The target is FlgN, a flagellar biosynthesis protein from Gammaproteobacteria, and the binder is a nanobody, a single antibody domain.

Target, FlgN: MIEPSLILSLLNKQQEHLQVLLSLLKSELAAISSRDVERLDQGCVSKVQQLELIQQLDQQISELPQLAELKNQSWFSDAVSQLDNLLEQCKEQNEVNRQSVEQSQLVVERFKHEILQNRGKAGLTYTAKGKPAVDSIGKGIKA
Starting nanobody: EVQLVESGGGLVQAGGSLRLSCVASGITIREHPMAWYRQPPGNERDWVATILRPFKVYADSVKGRFTVSRDNAKNTLYLQMNSLEPEDTATYYCWDDDNDIWGQGTLVTVSS

In silico complex, binder last:
Amino acid sequence: MIEPSLILSLLNKQQEHLQVLLSLLKSELAAISSRDVERLDQGCVSKVQQLELIQQLDQQISELPQLAELKNQSWFSDAVSQLDNLLEQCKEQNEVNRQSVEQSQLVVERFKHEILQNRGKAGLTYTAKGKPAVDSIGKGIKA
Amino acid sequence: EVQLVESGGGLVQAGGSLRLSCVASGITIREHPMAWYRQPPGNERDWVATILRPFKVYADSVKGRFTVSRDNAKNTLYLQMNSLEPEDTATYYCWDDDNDIWGQGTLVTVSS
């Protein structure tokens, strides 16, 4: 039996990162609605930094030597499913934002808004749903 | 000084319920991983439950019967134990992971 406190501390840190990302995405929608291009640009920088933090921690957890054993434990699956739900909220908000930018006819570097869409499709590496987010993110940021 | 003080243990018949409390001083438990462990007579300490917002996780042997919670205003960790079995007989300890601090323990005896 793996003692959960260390693992839960890592998962909680990831949950905090995802909550910050969700907050940034909600602020982005407000900036799109107000057509505040400077705020959009600043928000995109913050989103990229936040996605990098999420990716790094996702990789750290995926490289834990006990990960195979953890995946068989019900408490780990339950905790990870909460993170996956929060990631889905981020993906949903990002899609709303993408559509809003499209409809507003704002001239913004559109590849910045697609970063989350590419990274979010893979899901977290330690969930039942996904491949490592790193593989998806690295090739999707060109332009 | 960080201290954890458990209370609420006692003798209970199988099928009964108890609520254990762990009052913390010297730390604010809101942001810390806090856990319950138990030590059956003559055995090693076994993990029971851990809480770290928003996560509550349980050992398989107690899932569905025990609930961990905390009251941040009272700086108190709780363990609600329902449907108790004789195998639950143990000294129960609360543990603060960040400081590696244990309480003194509270004895729970479940009679058949």

Residues are numbered straight along each chain, so the nanobody numbers do not follow an antibody scheme. Every structure and every outcome below is a computed estimate; nothing has been measured.

The site on FlgN was mostly helical. Its greasy part was formed by the target's P4, L8, L11, W75, A79 and L83. Around it lay polar N12, Q15, Q19 and Q82, and acidic E3, E16 and D78. In the starting model, the binder's CDR2 did most of the work. F55 sat among L8, L11, A79 and L83, L52 lay against L8, S9 and N12, V57 met P4, L8 and W75, and P54 rested on Q15. From the framework, W47 covered M1, P4 and W75, Y37 hydrogen-bonded to E3, D60 hydrogen-bonded to S74, and K63 formed a salt bridge with D78. In CDR3, W95 leaned on E3, while D97 touched S5 but brought its negative charge close to that of E3.

The first mutant was R53→L, in CDR2. Our model suggests that R53→L enhances recognition of the target. R53 had only grazed the target's N12 and Q15, and L53 grazed N12 alone. The edit swapped a long, charged side chain for a compact, greasy one, but such slight contacts do not explain the gain. L53 joined the working design.

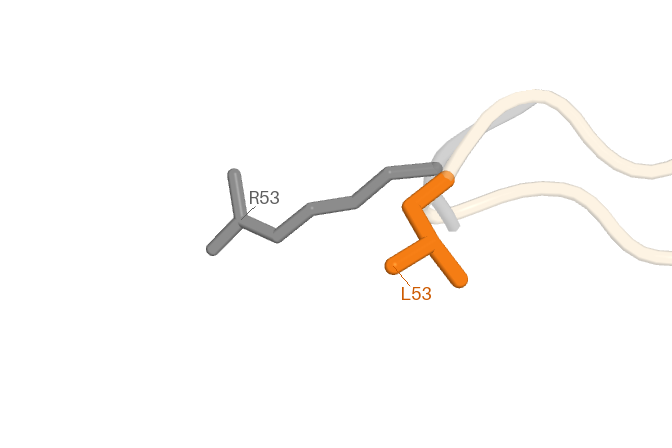
R53→L in CDR2, with the old side chain in gray and the new one in orange; no target residue, which would be blue, is close enough to be drawn. Throughout, dashed lines are the polar contacts of just the one model drawn; the discussion ignores those that don't recur across predictions.

The next mutant was P33→L/V57→F/W95→L, spanning all three CDRs. Provided these edits are present, the binder's hold on the target is predicted to loosen greatly. P33 had touched the target's S5, V57 had met P4, L8 and W75, and W95 had leaned on E3. The model gave no trustworthy placement for the new side chains, so their contacts cannot be read, nor can the blame be divided. The working design stayed as it was.

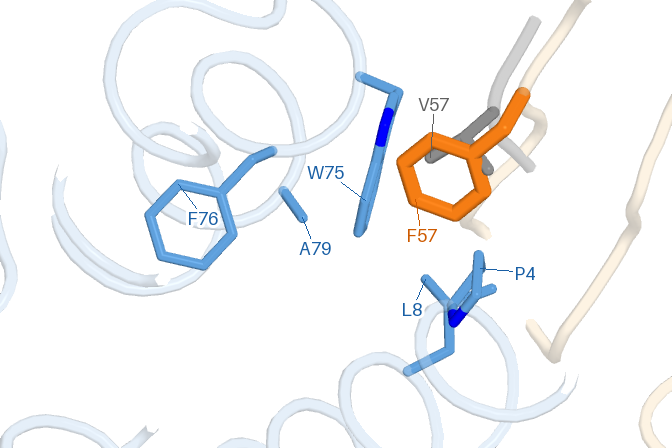
V57→F beside the target's P4, L8, W75, F76 and A79.

I29→V/L53→R/N99→S followed, in CDR1, CDR2 and CDR3. If these edits are made, the binder is expected to bind the target worse. Neither residue 29 nor residue 99 had a steady contact before or after. R53 now formed a salt bridge with the target's E16, yet P33 lost its touch on S5. Opposite charges attract, but that one bridge was apparently not enough to pay for the whole set. L53 was kept.

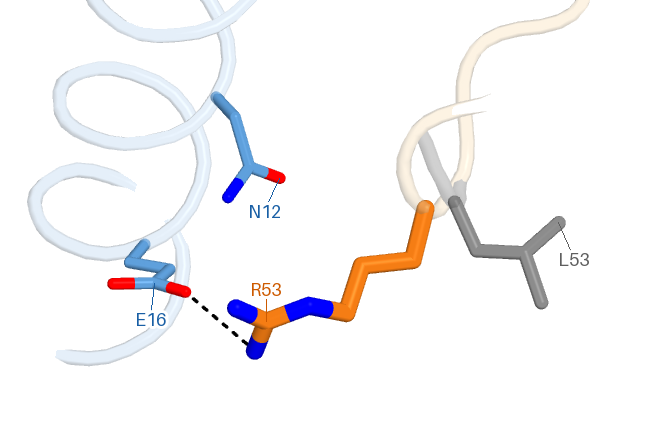
L53→R beside the target's N12 and E16.

Next came L52→M, a single edit in CDR2. The predicted grip of the L52→M variant on the target loosens. L52 had touched the target's L8, S9 and N12; M52 kept the first two and lost N12, while P33 again let go of S5. Methionine is greasy like leucine but more flexible, which may make it a less settled partner here. L52 stayed.

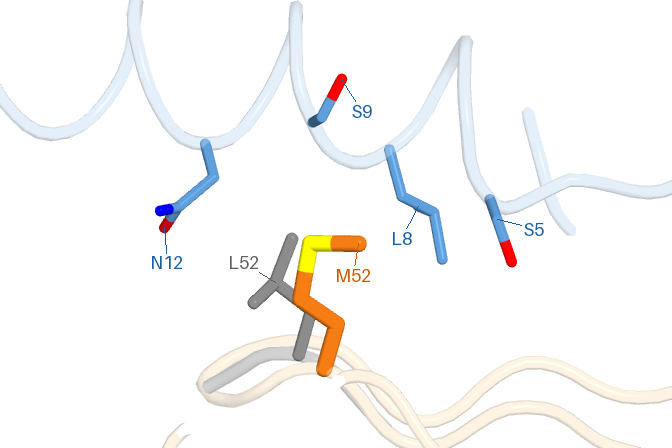
L52→M beside the target's S5, L8, S9 and N12.

The following mutant was P33→V/L53→F/F55→V, one edit in CDR1 and two in CDR2. With these in place, the binder is now predicted to bind the target far less readily. F55 had filled the space between L8, L11, N12, Q15, A79, Q82 and L83 of the target. Valine is much smaller and has no ring, so it probably fills that space poorly, but the new pose was unreliable and three edits share the result. None was kept.

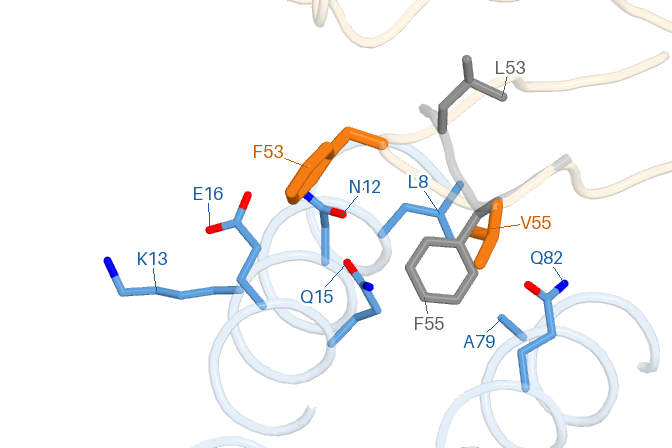
L53→F and F55→V, laid onto the earlier design's pose, beside the target's L8, N12, K13, Q15, E16, A79 and Q82.

L52→D/F55→H/Y58→H, all in CDR2, compared with the working design, is predicted to reduce affinity for the target greatly. L52 and F55 had both rested on the target's L8, and Y58 had only brushed W75. Aspartate and histidine are more polar than the residues they replaced, which probably suits a leucine-lined surface badly. With no dependable pose, the three effects cannot be separated, and the working design was unchanged.

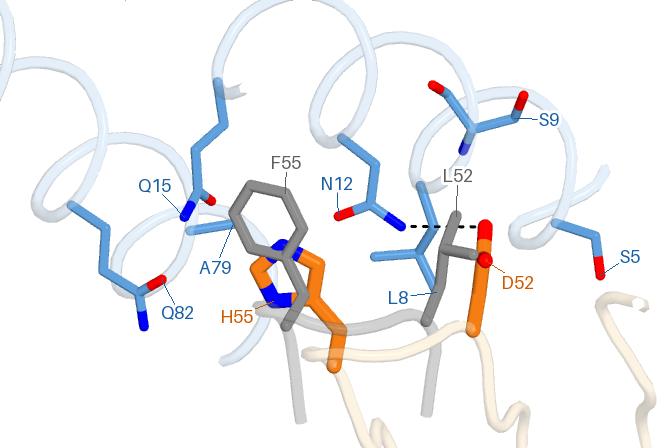
L52→D and F55→H beside the target's S5, L8, S9, N12, Q15, A79 and Q82.

Then came F55→I/V57→D/D97→G, two edits in CDR2 and one in CDR3. Our model suggests that this set strongly hinders recognition of the target. V57 had sat on the target's P4, L8 and W75, where a charged aspartate would likely be out of place. D97 had touched S5 near the like-charged E3, and glycine removed both its charge and its side chain. The new contacts could not be modelled with confidence, so no edit can be singled out. All three were dropped.

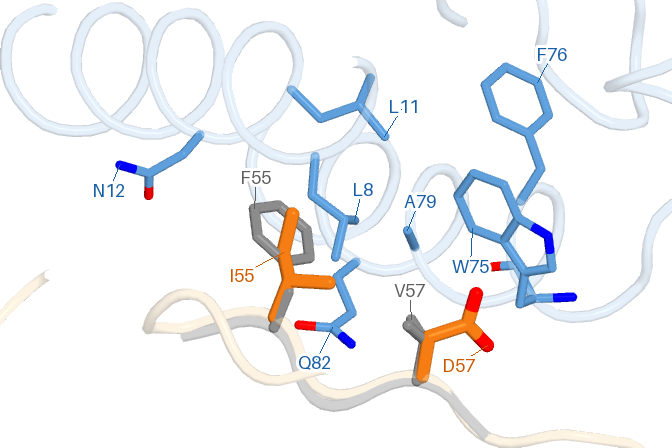
F55→I and V57→D, laid onto the earlier design's pose, beside the target's L8, L11, N12, W75, F76, A79 and Q82.

P54→N was a single edit in CDR2. Provided P54→N is present, the binder's hold on the target is predicted to loosen greatly. P54 had rested on the target's Q15, whereas N54 only skimmed Q15 and Q82. Nearby, L53 gained N12 as L52 lost it. Asparagine is polar but formed no hydrogen bond here, so it probably gave up proline's contact for little return. P54 remained.

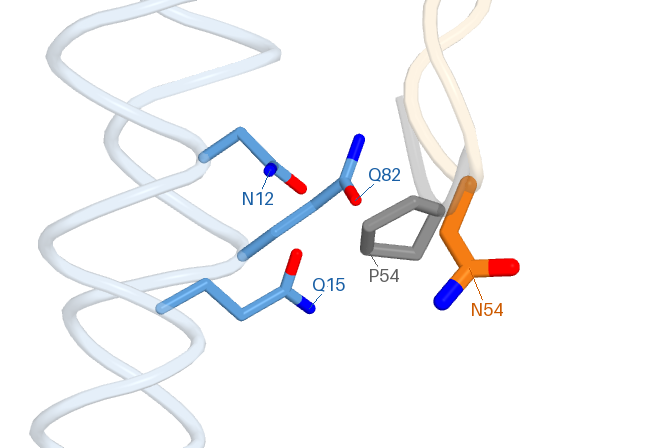
P54→N beside the target's N12, Q15 and Q82.

The next edit was P33→R, in CDR1. If P33→R is made, the binder is expected to bind the target far worse. R33 still touched the target's S5, and two hydrogen bonds appeared, from Y37 to E3 and from D97 to S5. Against that, L52 lost S9 and W95 lost E3. A long, charged side chain may have disturbed its neighbors. P33 was retained.

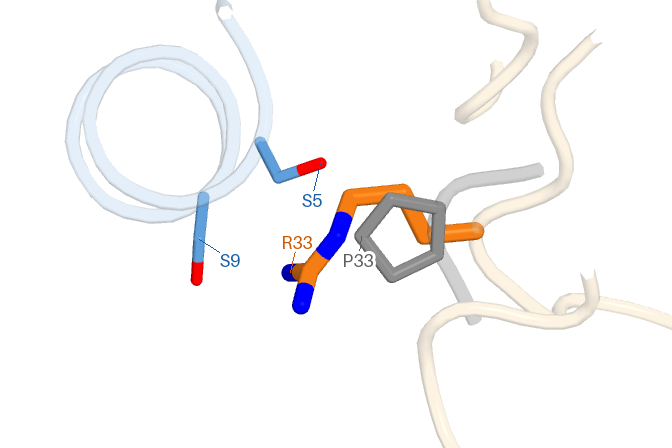
P33→R beside the target's S5 and S9.

L53→M/F55→L/V57→Q again changed CDR2 alone. The predicted grip of this variant on the target loosens greatly. Leucine is greasy but lacks phenylalanine's flat ring, and glutamine put a polar group where V57 had met the target's P4, L8 and W75. Either change could plausibly hurt, but the pose was too uncertain to tell. The working design stood.

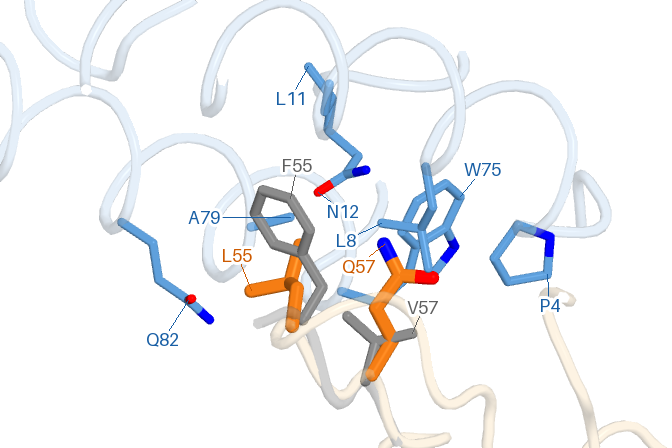
F55→L and V57→Q, laid onto the earlier design's pose, beside the target's P4, L8, L11, N12, W75, A79 and Q82.

L52→S/P54→V came next, also in CDR2. With both in place, the binder is now predicted to bind the target far less readily. L52 had touched the target's L8, S9 and N12, and P54 had touched Q15. No reliable contacts were modelled for S52 or V54, so this pair alone does not show which edit did the harm. Neither was kept.

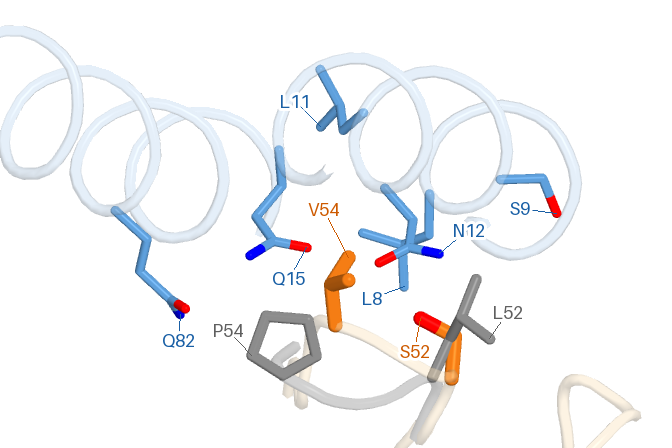
L52→S and P54→V, laid onto the earlier design's pose, beside the target's L8, S9, L11, N12, Q15 and Q82.

L52→S was then made alone. Compared with the working design, it is predicted to reduce affinity for the target greatly. S52 still touched the target's L8 and hydrogen-bonded to N12, but contact with S9 was gone. One hydrogen bond probably did not make up for leucine's lost greasy bulk in this setting. L52 stayed.

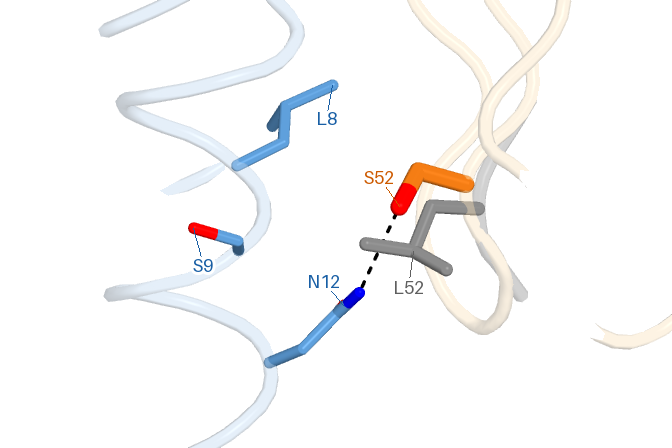
L52→S beside the target's L8, S9 and N12.

P33→S/V57→L paired an edit in CDR1 with one in CDR2. Our model suggests that the pair enhances recognition of the target. S33 only brushed the target's L8, having given up P33's contact with S5. L57 held P4 and W75 and exchanged L8 for A79. Y37 regained its hydrogen bond to E3, and W47 also reached E3 while losing M1. Leucine's extra greasy bulk may have helped, though the pair was never split. Both edits joined the working design.

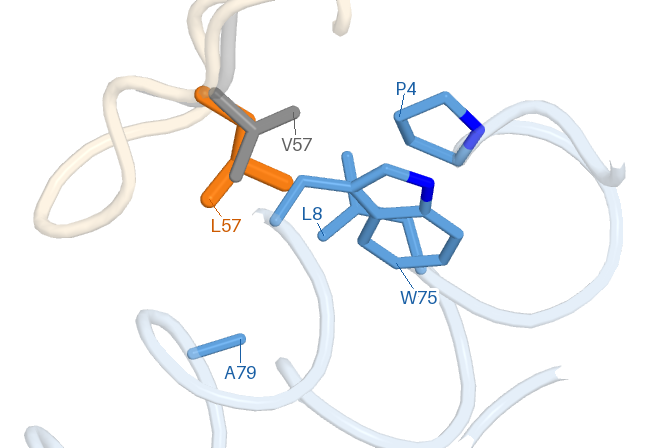
V57→L beside the target's P4, L8, W75 and A79.

The next mutant was P54→Y/D97→E, in CDR2 and CDR3. Provided both edits are present, the binder's hold on the target is predicted to loosen greatly. P54 had rested on the target's Q15, and D97 had just brushed S5. Tyrosine is far larger than proline and may have lacked room, but the model settled on no dependable pose. Neither edit was carried forward.

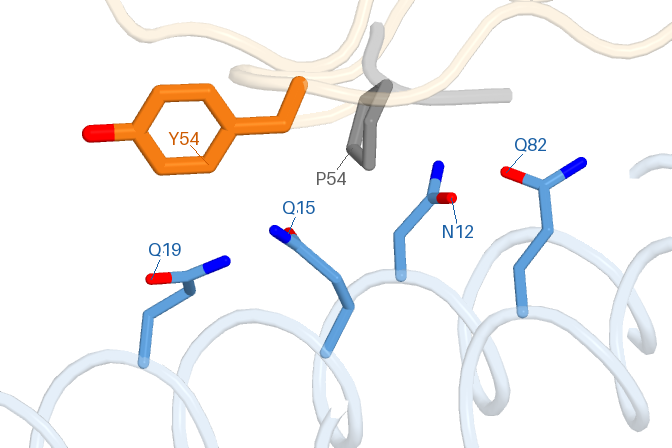
P54→Y beside the target's N12, Q15, Q19 and Q82.

L52→S/P54→Y/D97→E repeated that pair with serine added at 52. If all three are made, the binder is expected to bind the target better. Y54 now lay against the target's N12, Q15, E16 and Q19, and its backbone hydrogen-bonded to Q82. S52 touched L8 and hydrogen-bonded to N12, while E97 rested on S5. Only L52→S separates this mutant from the previous one, so the small serine perhaps made room for the tyrosine. All three entered the working design.

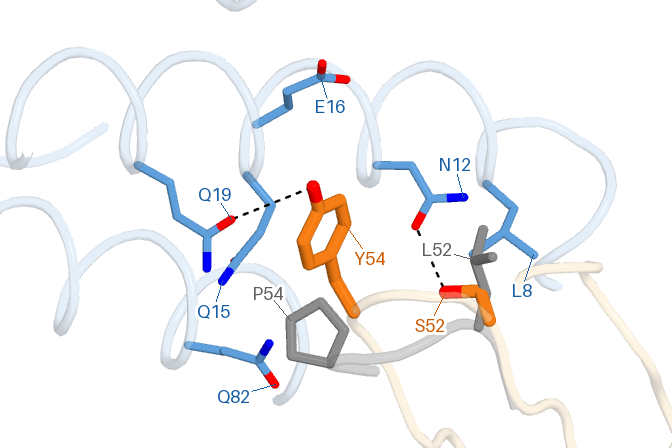
L52→S and P54→Y beside the target's L8, N12, Q15, E16, Q19 and Q82.

S33→G/Y54→G removed two side chains, in CDR1 and CDR2. The predicted grip of this variant on the target loosens greatly. G54 merely grazed N12, Q15 and Q82, and the backbone hydrogen bond to Q82 was gone. G33 still brushed L8. Losing the large aromatic side chain probably cost more than losing the small serine, but the edits were not tested apart. S33 and Y54 stayed.

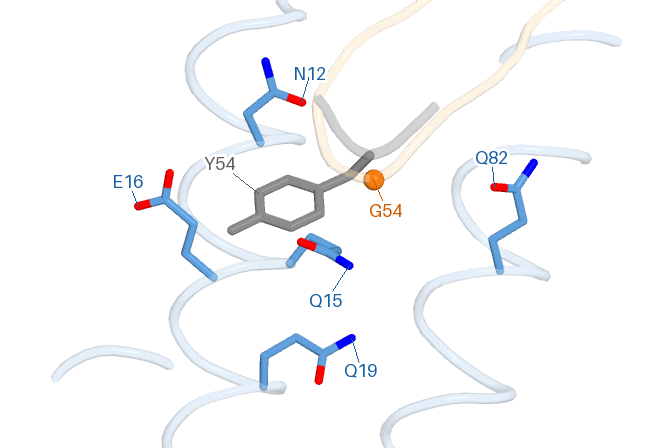
Y54→G beside the target's N12, Q15, E16, Q19 and Q82.

L57→F was a single CDR2 edit. With it in place, the binder is now predicted to bind the target about as before. F57 kept the target's P4 and W75 and added L11 and A79, and S33 gained a hydrogen bond to N12, but F55 lost its contact with N12. Both side chains are large and greasy, which may be why the surface accepted either. L57 was kept.

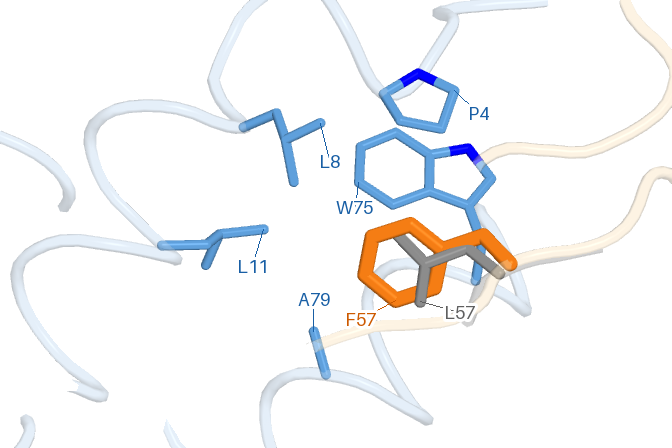
L57→F beside the target's P4, L8, L11, W75 and A79.

The best design overall was therefore the one carrying R53→L, P33→S, V57→L, L52→S, P54→Y and D97→E, predicted to bind far better than the starting nanobody.

Best design: EVQLVESGGGLVQAGGSLRLSCVASGITIREHSMAWYRQPPGNERDWVATISLYFKLYADSVKGRFTVSRDNAKNTLYLQMNSLEPEDTATYYCWDEDNDIWGQGTLVTVSS

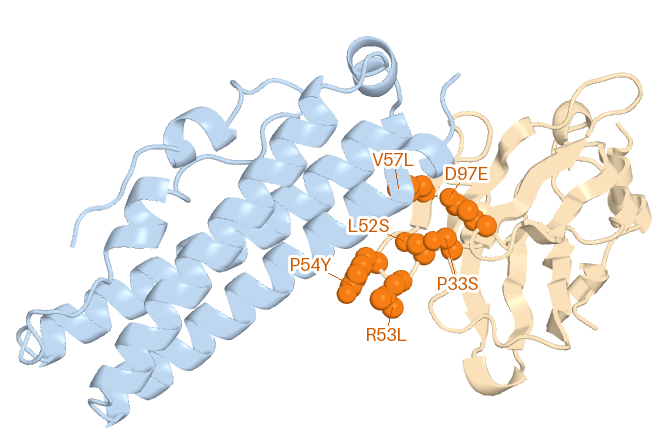
The whole complex, with FlgN in pale blue, the nanobody in pale orange, and the side chains that differ from the start as orange spheres.

For this face of FlgN, the predictions favor a CDR2 that is greasy at its core and aromatic at its edge. Position 55 faces L11, A79 and L83, and phenylalanine is the safe choice: valine, isoleucine, leucine and histidine all appeared in failed mutants, though never alone. Position 57, against P4 and W75, favors a large greasy side chain, with leucine and phenylalanine about equal in the later design; the sets containing aspartate or glutamine there failed. Position 54 favors tyrosine along N12, Q15, E16 and Q19, but only with serine at 52, and serine at 52 was itself harmful while proline held 54. These two positions are best chosen together. Leucine is favored over arginine at 53, although its contacts do not show why. At 33, arginine is best avoided, and serine was accepted alongside leucine at 57. Glutamate at 97 belongs to the best design, but its own share is unknown. Y37, W47, D60 and K63 were never edited; their modelled contacts with E3, with P4 and W75, with S74, and with D78 are sensible ones to preserve.